An arginine in a loop of the target, an AcrR family DNA-binding transcriptional regulator from Enterobacteriaceae, lay between the two chains of a designed antibody Fv and touched both. All structures and binding effects described here were computed, and only experiments could confirm them.

Target sequence: MAISDTNRLRPPMQRRGHLRVQKILDAAAEIISDISIEKLTIQEVAKRSGTAPGSLYHFFPDIESVKASLKHSFDNKISEMLGAIKNKHVEQDWYSLPAGDLINTIFQPYANFLIENKAYLPLLLRINPDFTQSEFLAFLIYILECRNRNVAKSEIIREANFLHSLAIGTLQQAFQRDNTLPYEFIPKILHALALYLESTEVQLVKSE

Starting design: VH: EVTLKESGPALVKPTQTLTLTCTFSGFSASEFGMQIGWIRQPPGKALEWLANIFLEDKKLYNPSLKNRLTISKDTSKNQVVLTMTNMDPVDTATYYCARAGRNLFAVWGQGTMVTVSS VL: DIQMTQSPSSLSASVGDRVTITCLASEDIRGYLAWYQQKPGKAPKLLIYAARRLQSGVPSRFSGSGSGTDYTLTISSLQPEDFATYYCQQNDDTPWTFGGGTKVEIK

Modelled complex:
């Protein structure tokens, strides 16, 4: 074909490559969520995606590049989730919302994401165990700053990490034990987070 | 139940140093966002913020009074101490301490009247 | 410093009247505004925070509104126990500053 080099770039060939990459990433996510991240290898991804190892190496030179691409895919979903939340609110809402409404506004969508994307936390804990790259944690830090003006940044970060750890730690354990347990725990986690946040913020009215 | 109580002299002479103590109970000194603040009110006049101290020992002072004020805490006694130097008759006021969260003064002591006169 | 200008300085009203008190900030305080009630010989009591949120235990006849620099406290139906002086306070930036107060007297 006179355009032999460009045949590989024709729309059908490019679309086939995108579909293949998605199959590889889906297989990697399944291995992490169904088995463990320790079992994530090029050989296992190739097997589960129905991809010849040579074809897999065309897209990903090593397993670390698969992990990085998968993380990028999850980061995009988190950004979309946060964008949807932010578009429905003004900055003042982060200060003014009651603790219960705040927790439901930000942690309910996050819990839904975690249920739908079970490979996310094991992958993130391996790659960035301190969550310095977590857009969700960064947003939570910002919210706590809005609610706690003049509190030292280091205290805000510690508090945000505590709230986040309470949620993901409890949910991670539930995922490991039973497919139905995460759904039971989510309302209880949100309730506990709301009570904790309220207790640190709302001063009790002095009784006579 | 959260309580705060101010203590200190009712009468101070001009140029003397005022020391006020806020004794509190019903909340943990380790609570996130815990602050104790001091606010004064001259007779028949508006409220004036003086200083706050945070759990992590961060201190904020009203800039107009910063050279005269020192705030400190003694967590073993559940106390916050305010010291104000070089008292003048214009400093005659009721002095309140208050527990603050989210920079709001939701729980106040009863106040202590301090008169500055010869 | 952010100056808080309260108006009126005093007013007289009858039980059942709708009362409105205004607070103007010298710059945008982004809704970081509180309202306090103070009765003679007593410490102030927090009524409203975040411009419009009622503190726990505060009657629903009290409401707050406003944004930017202009804020309002409304008492929809004045009661005898609402005889007091009311203060606004900005909690956006230090020094935290109070308005001059509005004395509400019952006719």
């Amino acid at each position: 074909m006179a355009i032999s080099d460009t045949n590989r770039l024709r729309p059908p060939m490019q679309r086939r490559g995108h579909l293949r990459v998605q199959k590889i990433l889906d297989a990697a996510a399944e291995i992490i969520s169904d088995i463990s991240i320790e079992k994530l290898t090029i050989q296992e991804v190739a097997k589960r995606s129905g991809t010849a190892p040579g074809s897999l190496y065309h897209f990903f030179p090593d397993i670390e590049s698969v992990k990085a691409s998968l993380k990028h895919s999850f980061d995009n979903k988190i950004s979309e989730m946060l964008g949807a939340i932010k578009n429905k609110h003004v900055e003042q809402d982060w200060y003014s919302l009651p603790a219960g409404d705040l927790i439901n506004t930000i942690f309910q969508p996050y819990a839904n994401f975690l249920i739908e994307n079970k490979a996310y936390l094991p992958l993130l804990l391996r790659i960035n165990p301190d969550f310095t790259q977590s857009e969700f944690l960064a947003f939570l830090i910002y919210i706590l700053e809005c609610r706690n003006r003049n509190v030292a940044k280091s205290e805000i970060i510690r508090e945000a990490n505590f709230l986040h750890s309470l949620a993901i730690g409890t949910l991670q354990q539930a995922f490991q034990r039973d497919n139905t347990l995460p759904y039971e725990f989510i309302p209880k986690i949100l309730h506990a987070l709301a009570l904790y946040l309220e207790s640190t913020e709302v001063q009790l009215v002095k009784s006579e | 139940e959260v309580t705060l109580k101010e203590s200190g002299p009712a009468l101070v002479k001009p140029t003397q140093t005022l020391t006020l103590t806020c004794t509190f109970s019903g909340f943990s000194a380790s609570e996130f966002g815990m602050q104790i603040g001091w606010i004064r009110q001259p007779p028949g006049k508006a409220l004036e913020w003086l200083a706050n101290i945070f759990l992590e020992d961060k201190k904020l002072y009203n800039p107009s009074l910063k050279n005269r004020l020192t705030i400190s805490k003694d967590t073993s006694k559940n106390q916050v101490v305010l010291t104000m130097t070089n008292m003048d008759p214009v400093d005659t006021a009721t002095y309140y301490c208050a527990r603050a969260g989210r920079n709001l003064f939701a729980v106040w002591g009863q106040g202590t009247m301090v008169t500055v006169s010869s | 410093d952010i100056q808080m200008t309260q108006s009126p300085s005093s007013l007289s009203a009858s039980v059942g009247d709708r009362v409105t008190i205004t607070c103007l900030a010298s710059e945008d305080i982004r809704g970081y505004l509180a309202w306090y009630q103070q009765k003679p010989g007593k410490a102030p009591k927090l009524l409203i925070y975040a411009a419009r949120r009622l503190q726990s235990g505060v009657p629903s006849r009290f409401s707050g509104s406003g944004s930017g620099t202009d804020y309002t406290l409304t008492i929809s139906s004045l009661q005898p126990e609402d005889f007091a002086t009311y203060y606004c306070q900005q909690n956006d930036d230090t020094p935290w500053t109070f308005g001059g107060g509005t004395k509400v007297e019952i006719k």

That arginine, R149, formed a salt bridge with light-chain D92, while its backbone was hydrogen-bonded to heavy-chain N103. The site also included the target segments around Y95, E155 and Q203. Numbering is sequential along each chain, and residues without a chain label belong to the target.

## Mutant 1: heavy-chain R99I

Heavy-chain R99I, in CDR-H3, was predicted to strengthen binding. The arginine had hydrogen-bonded to Q203, whereas the isoleucine only grazed V202. The benefit may have arisen elsewhere, since heavy-chain S30 gained a hydrogen bond to Y196 and the backbone of heavy-chain R102 gained one to Y95. This mutant became the best design so far.

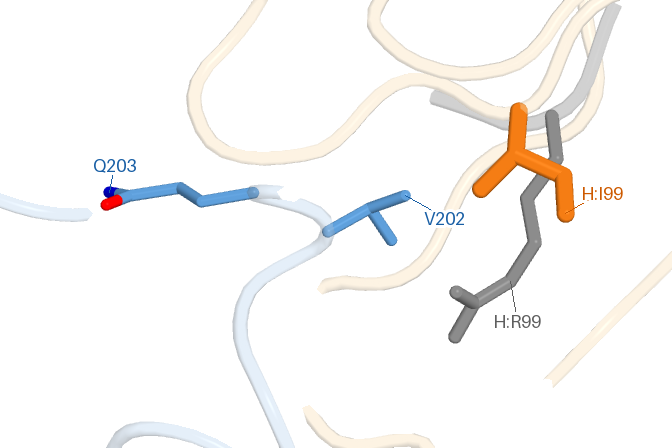
Heavy-chain R99I beside V202 and Q203, with the old side chain gray, the new one orange and target residues blue. Dashes in these pictures mark polar contacts in a single prediction; the text goes by what most predictions agree on, which may be fewer bonds.

## Mutant 2: light-chain Q55L

Light-chain Q55L, in CDR-L2, was predicted to be neutral. The glutamine had brushed Q203 and L204, and the leucine made a hydrophobic contact with L204. Light-chain Y32 lost its contact with Q92, perhaps offsetting this. The mutation was not kept.

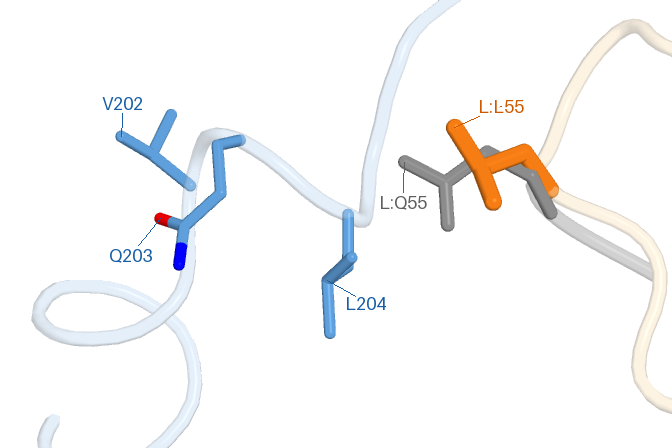
Light-chain Q55L beside V202, Q203 and L204.

## Mutant 3: heavy-chain R102Y + light-chain R53V

This pair gave a large predicted loss and was discarded. Heavy-chain R102 had hydrogen-bonded to Y95 and rested against R147 and E201, while light-chain R53 had hydrogen-bonded to S96 and touched L97. The mutant could not be placed reliably on the target, and neither mutation could be blamed alone.

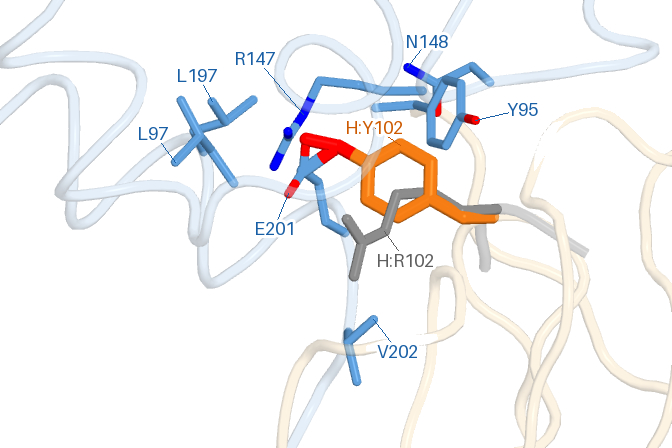
Heavy-chain R102Y among target residues including Y95, R147 and E201.

## Mutant 4: heavy-chain F32P + light-chain Q55D

Predicted binding was far weaker with these mutations, and both were dropped. The ring of heavy-chain F32, in CDR-H1, had covered N148, V151, E155, I156, E159 and T200. Proline could have removed that cover and distorted the loop, while aspartate put a charge near hydrophobic L204. Without a dependable model of the complex, both explanations remained conjecture.

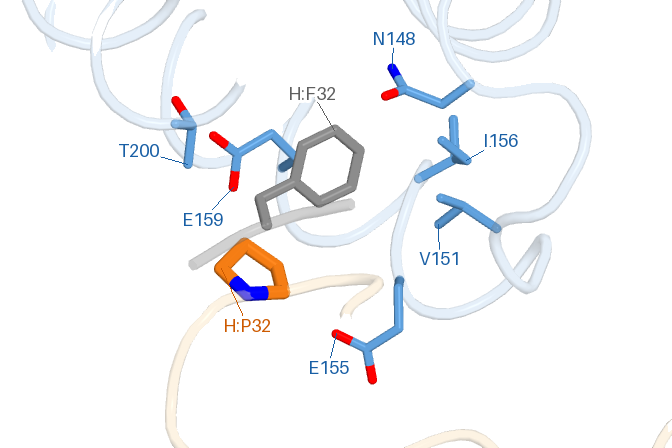
Heavy-chain F32P with N148, V151, E155, I156, E159 and T200.

## Mutant 5: heavy-chain I99R + light-chain Q55L

This combination outperformed the best design so far in silico and replaced it. The restored arginine only skimmed T200 and E201, and the leucine again met L204. Heavy-chain G33 and heavy-chain E56 gained hydrogen bonds to E155 and S154, respectively, although heavy-chain S30 let go of Y196.

The same leucine had been neutral alongside heavy-chain I99, so its value apparently depended on that position. The contacts did not clearly show why.

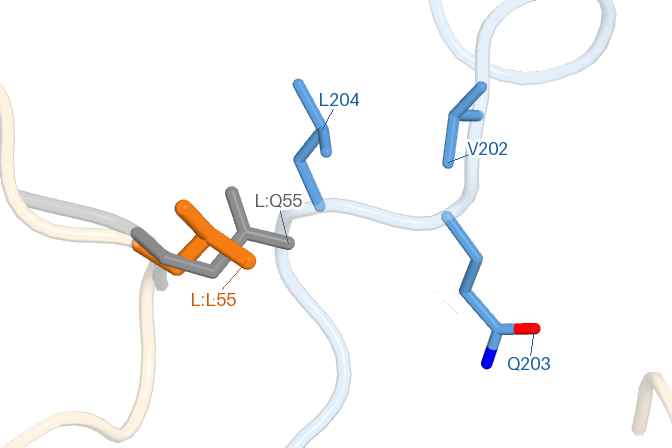
Light-chain Q55L near V202, Q203 and L204.

## Mutant 6: light-chain Y32N

Light-chain Y32N, in CDR-L1, was predicted to be deleterious and was rejected. The tyrosine had lain against Q92, Y95 and R149, whereas asparagine offered only a hydrogen bond to R149. Light-chain D92 also lost its salt bridge to R149, suggesting that the ring had helped hold that arginine in place.

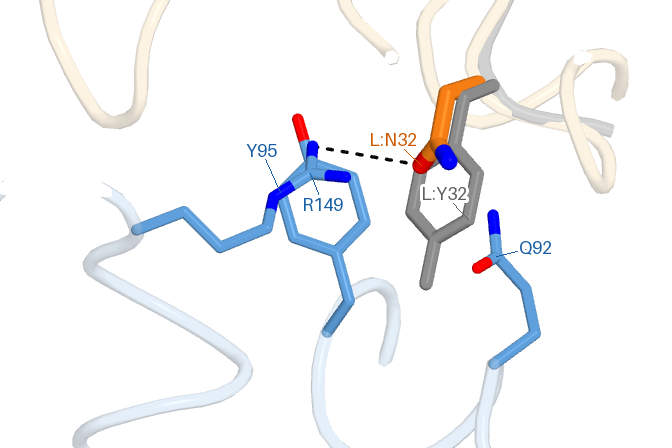
Light-chain Y32N with Q92, Y95 and R149.

## Mutant 7: heavy-chain L55R + heavy-chain G101Q

These mutations left predicted binding about the same and were not retained. Heavy-chain R55 turned a simple contact with E155 into a salt bridge, but approached the positive charge of R158. Heavy-chain Q101 hydrogen-bonded to the backbones of T200 and V202, where glycine had scarcely reached. Meanwhile heavy-chain E56 lost its links to S154 and R158, so the changes may have cancelled.

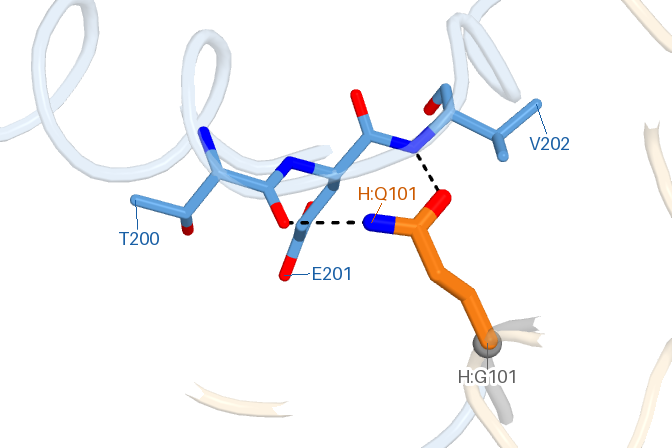
Heavy-chain G101Q beside T200, E201 and V202.

## Mutant 8: light-chain A50G

The predicted effect of light-chain A50G was neutral, and the alanine stayed. Removing its methyl group gave up a contact with Y95, but the glycine backbone hydrogen-bonded to Q92. Light-chain Y49 came against Y95, possibly compensating, while light-chain R53 lost contacts with S96 and L97.

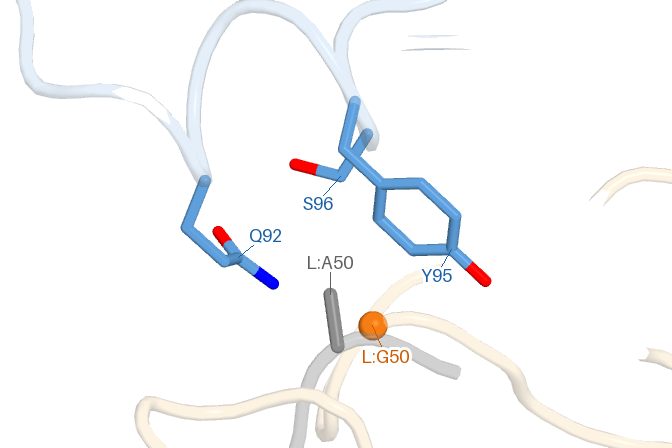
Light-chain A50G near Q92, Y95 and S96.

## Mutant 9: heavy-chain N103H + light-chain L55F

This mutant underperformed by a wide margin in silico and was set aside. Heavy-chain N103 had hydrogen-bonded to N150, but the histidine bonded to the backbone of V202 instead. The phenylalanine still touched L204, yet light-chain contacts with Q92 and S96 were lost. The bulkier rings may have disturbed the fit, though their effects were not separated.

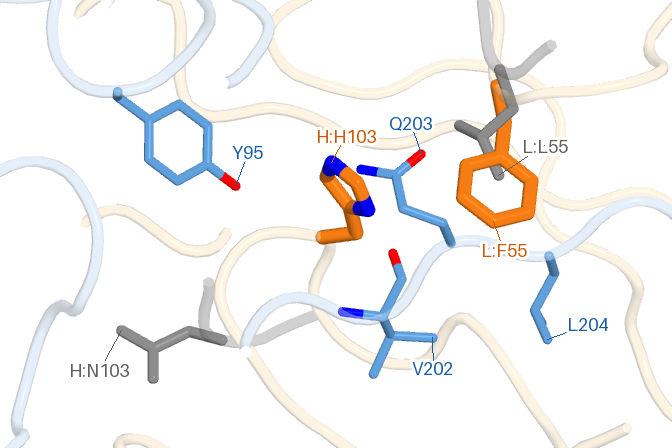
Heavy-chain N103H + light-chain L55F with Y95, V202, Q203 and L204, the old binder superimposed on the new pose.

## Mutant 10: heavy-chain F32S + heavy-chain E56N

Together these mutations were predicted to weaken binding greatly, and neither was kept. Serine made only glancing contacts in place of the phenylalanine's broad coverage. Asparagine lost the glutamate's hydrogen bond to S154 and salt bridge with R158. Both changes probably loosened the hold on this target helix, and heavy-chain F54 also parted from N150 and V151.

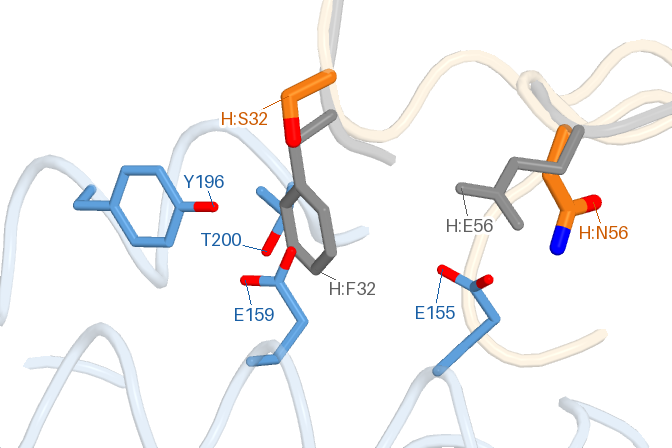
Heavy-chain F32S + heavy-chain E56N with E155, E159, Y196 and T200, the old binder superimposed on the new pose.

## Mutant 11: heavy-chain G101H + light-chain L55Q

A predicted loss ruled out this pair. The histidine hydrogen-bonded to the T200 backbone and touched E201 and V202, much as glutamine had in mutant 7. Restoring light-chain Q55, however, removed the hydrophobic contact with L204. That was a plausible cause, although the histidine could also have contributed.

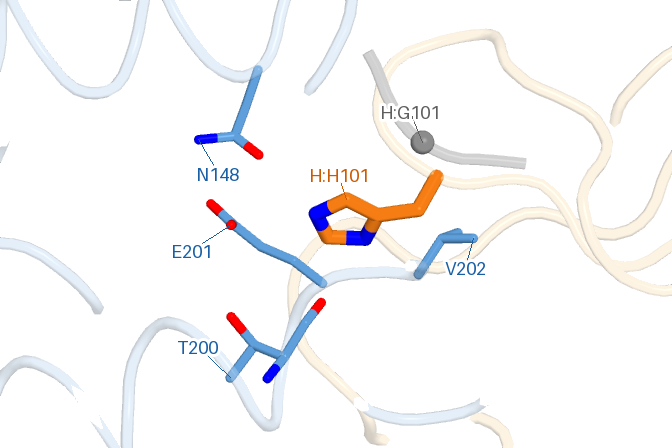
Heavy-chain G101H among N148, T200, E201 and V202.

## Mutant 12: heavy-chain F32Y + light-chain Y32W

Enlarging both aromatic residues was predicted to be strongly deleterious, so the originals remained. Heavy-chain F32 had fitted against N148, E155, I156 and E159, and light-chain Y32 against Q92, Y95 and R149. One or both sites may have lacked room, but no trustworthy binding arrangement emerged to show this.

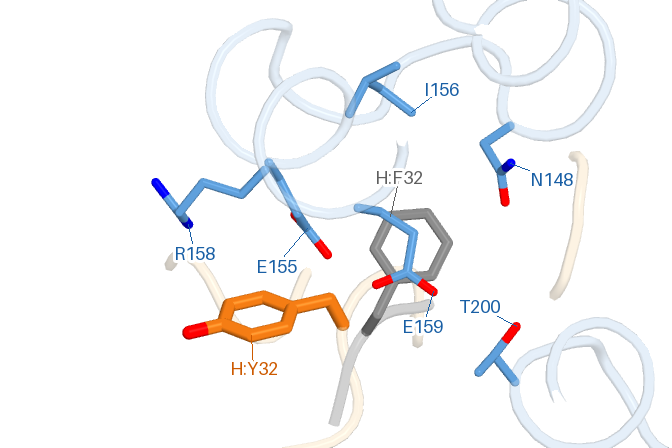
Heavy-chain F32Y near N148, E155, I156 and E159, with the mutant overlaid on the earlier design's pose.

## Mutant 13: heavy-chain R102D

Predicted binding was weaker with heavy-chain R102D, which was not adopted. The arginine had leaned on Y95 and formed a salt bridge with E201, despite lying near positively charged R147. With aspartate, the antibody shifted and this residue settled against R147, N148 and R149. Reaching Y95 and E201 seemed to matter more than relieving the repulsion.

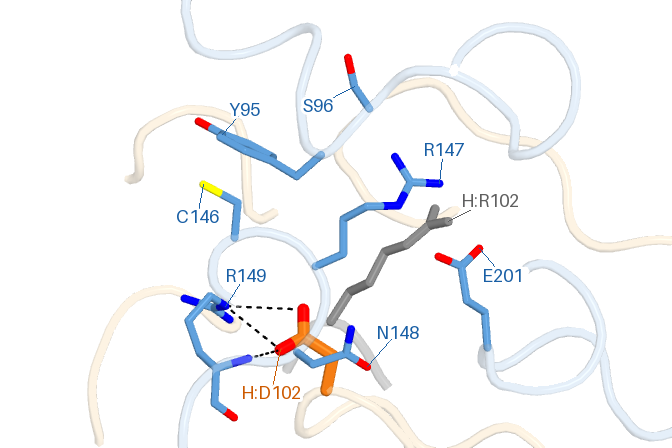
Heavy-chain R102D among target residues including Y95, R147, R149 and E201.

## Mutant 14: heavy-chain F54N + light-chain N91D

This pair underperformed in silico and was dropped. Heavy-chain N54 exchanged the ring's contacts with N150 and V151 for a hydrogen bond to the N150 backbone. Light-chain D91 gained a salt bridge with R149 but lost the hydrogen bond to Y95. The new polar contacts apparently did not repay what was given up, though either mutation could have been responsible.

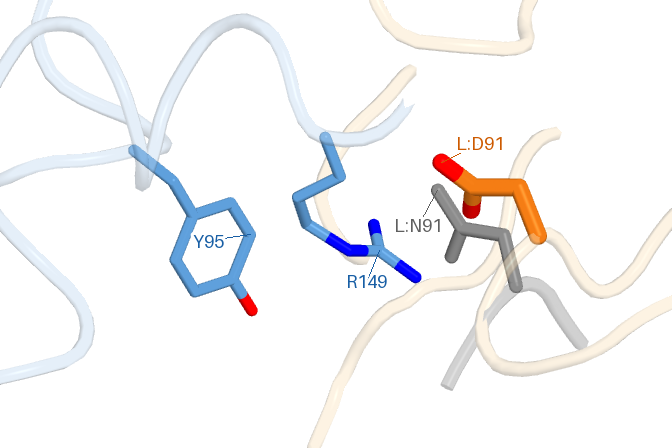
Light-chain N91D beside Y95 and R149.

## The final design

Mutant 5 was the best overall: VH: EVTLKESGPALVKPTQTLTLTCTFSGFSASEFGMQIGWIRQPPGKALEWLANIFLEDKKLYNPSLKNRLTISKDTSKNQVVLTMTNMDPVDTATYYCARAGRNLFAVWGQGTMVTVSS VL: DIQMTQSPSSLSASVGDRVTITCLASEDIRGYLAWYQQKPGKAPKLLIYAARRLLSGVPSRFSGSGSGTDYTLTISSLQPEDFATYYCQQNDDTPWTFGGGTKVEIK

Because heavy-chain R99I had been reversed, it differed from the start only by light-chain Q55L. Its predicted binding was far stronger than the starting design's, and its interface was modelled with moderate confidence.

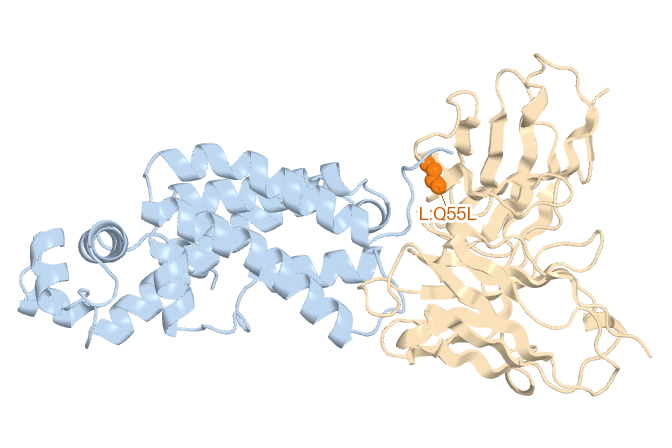
The final complex, with the target pale blue, the antibody pale orange and the light-chain Q55L side chain as orange spheres.

The predictions favored a leucine at light-chain position 55 against L204, provided heavy-chain R99 was present. Single mutations also supported an aromatic ring, light-chain Y32, across Y95 and R149, and a long positive side chain, heavy-chain R102, reaching Y95 and E201.

Paired mutations gave less direct support for phenylalanines at heavy-chain positions 32 and 54, covering the E155 helix and the N150 loop. They likewise favored keeping the polar partners: heavy-chain E56 for S154 and R158, heavy-chain N103 for N150, light-chain R53 for S96 and light-chain N91 for Y95.

The changes to avoid were replacing interface rings with small residues, enlarging heavy-chain F32 and light-chain Y32 together, and reversing the charge of heavy-chain R102. On this target, new hydrogen bonds and salt bridges often came at the expense of existing contacts and did not by themselves ensure stronger predicted binding.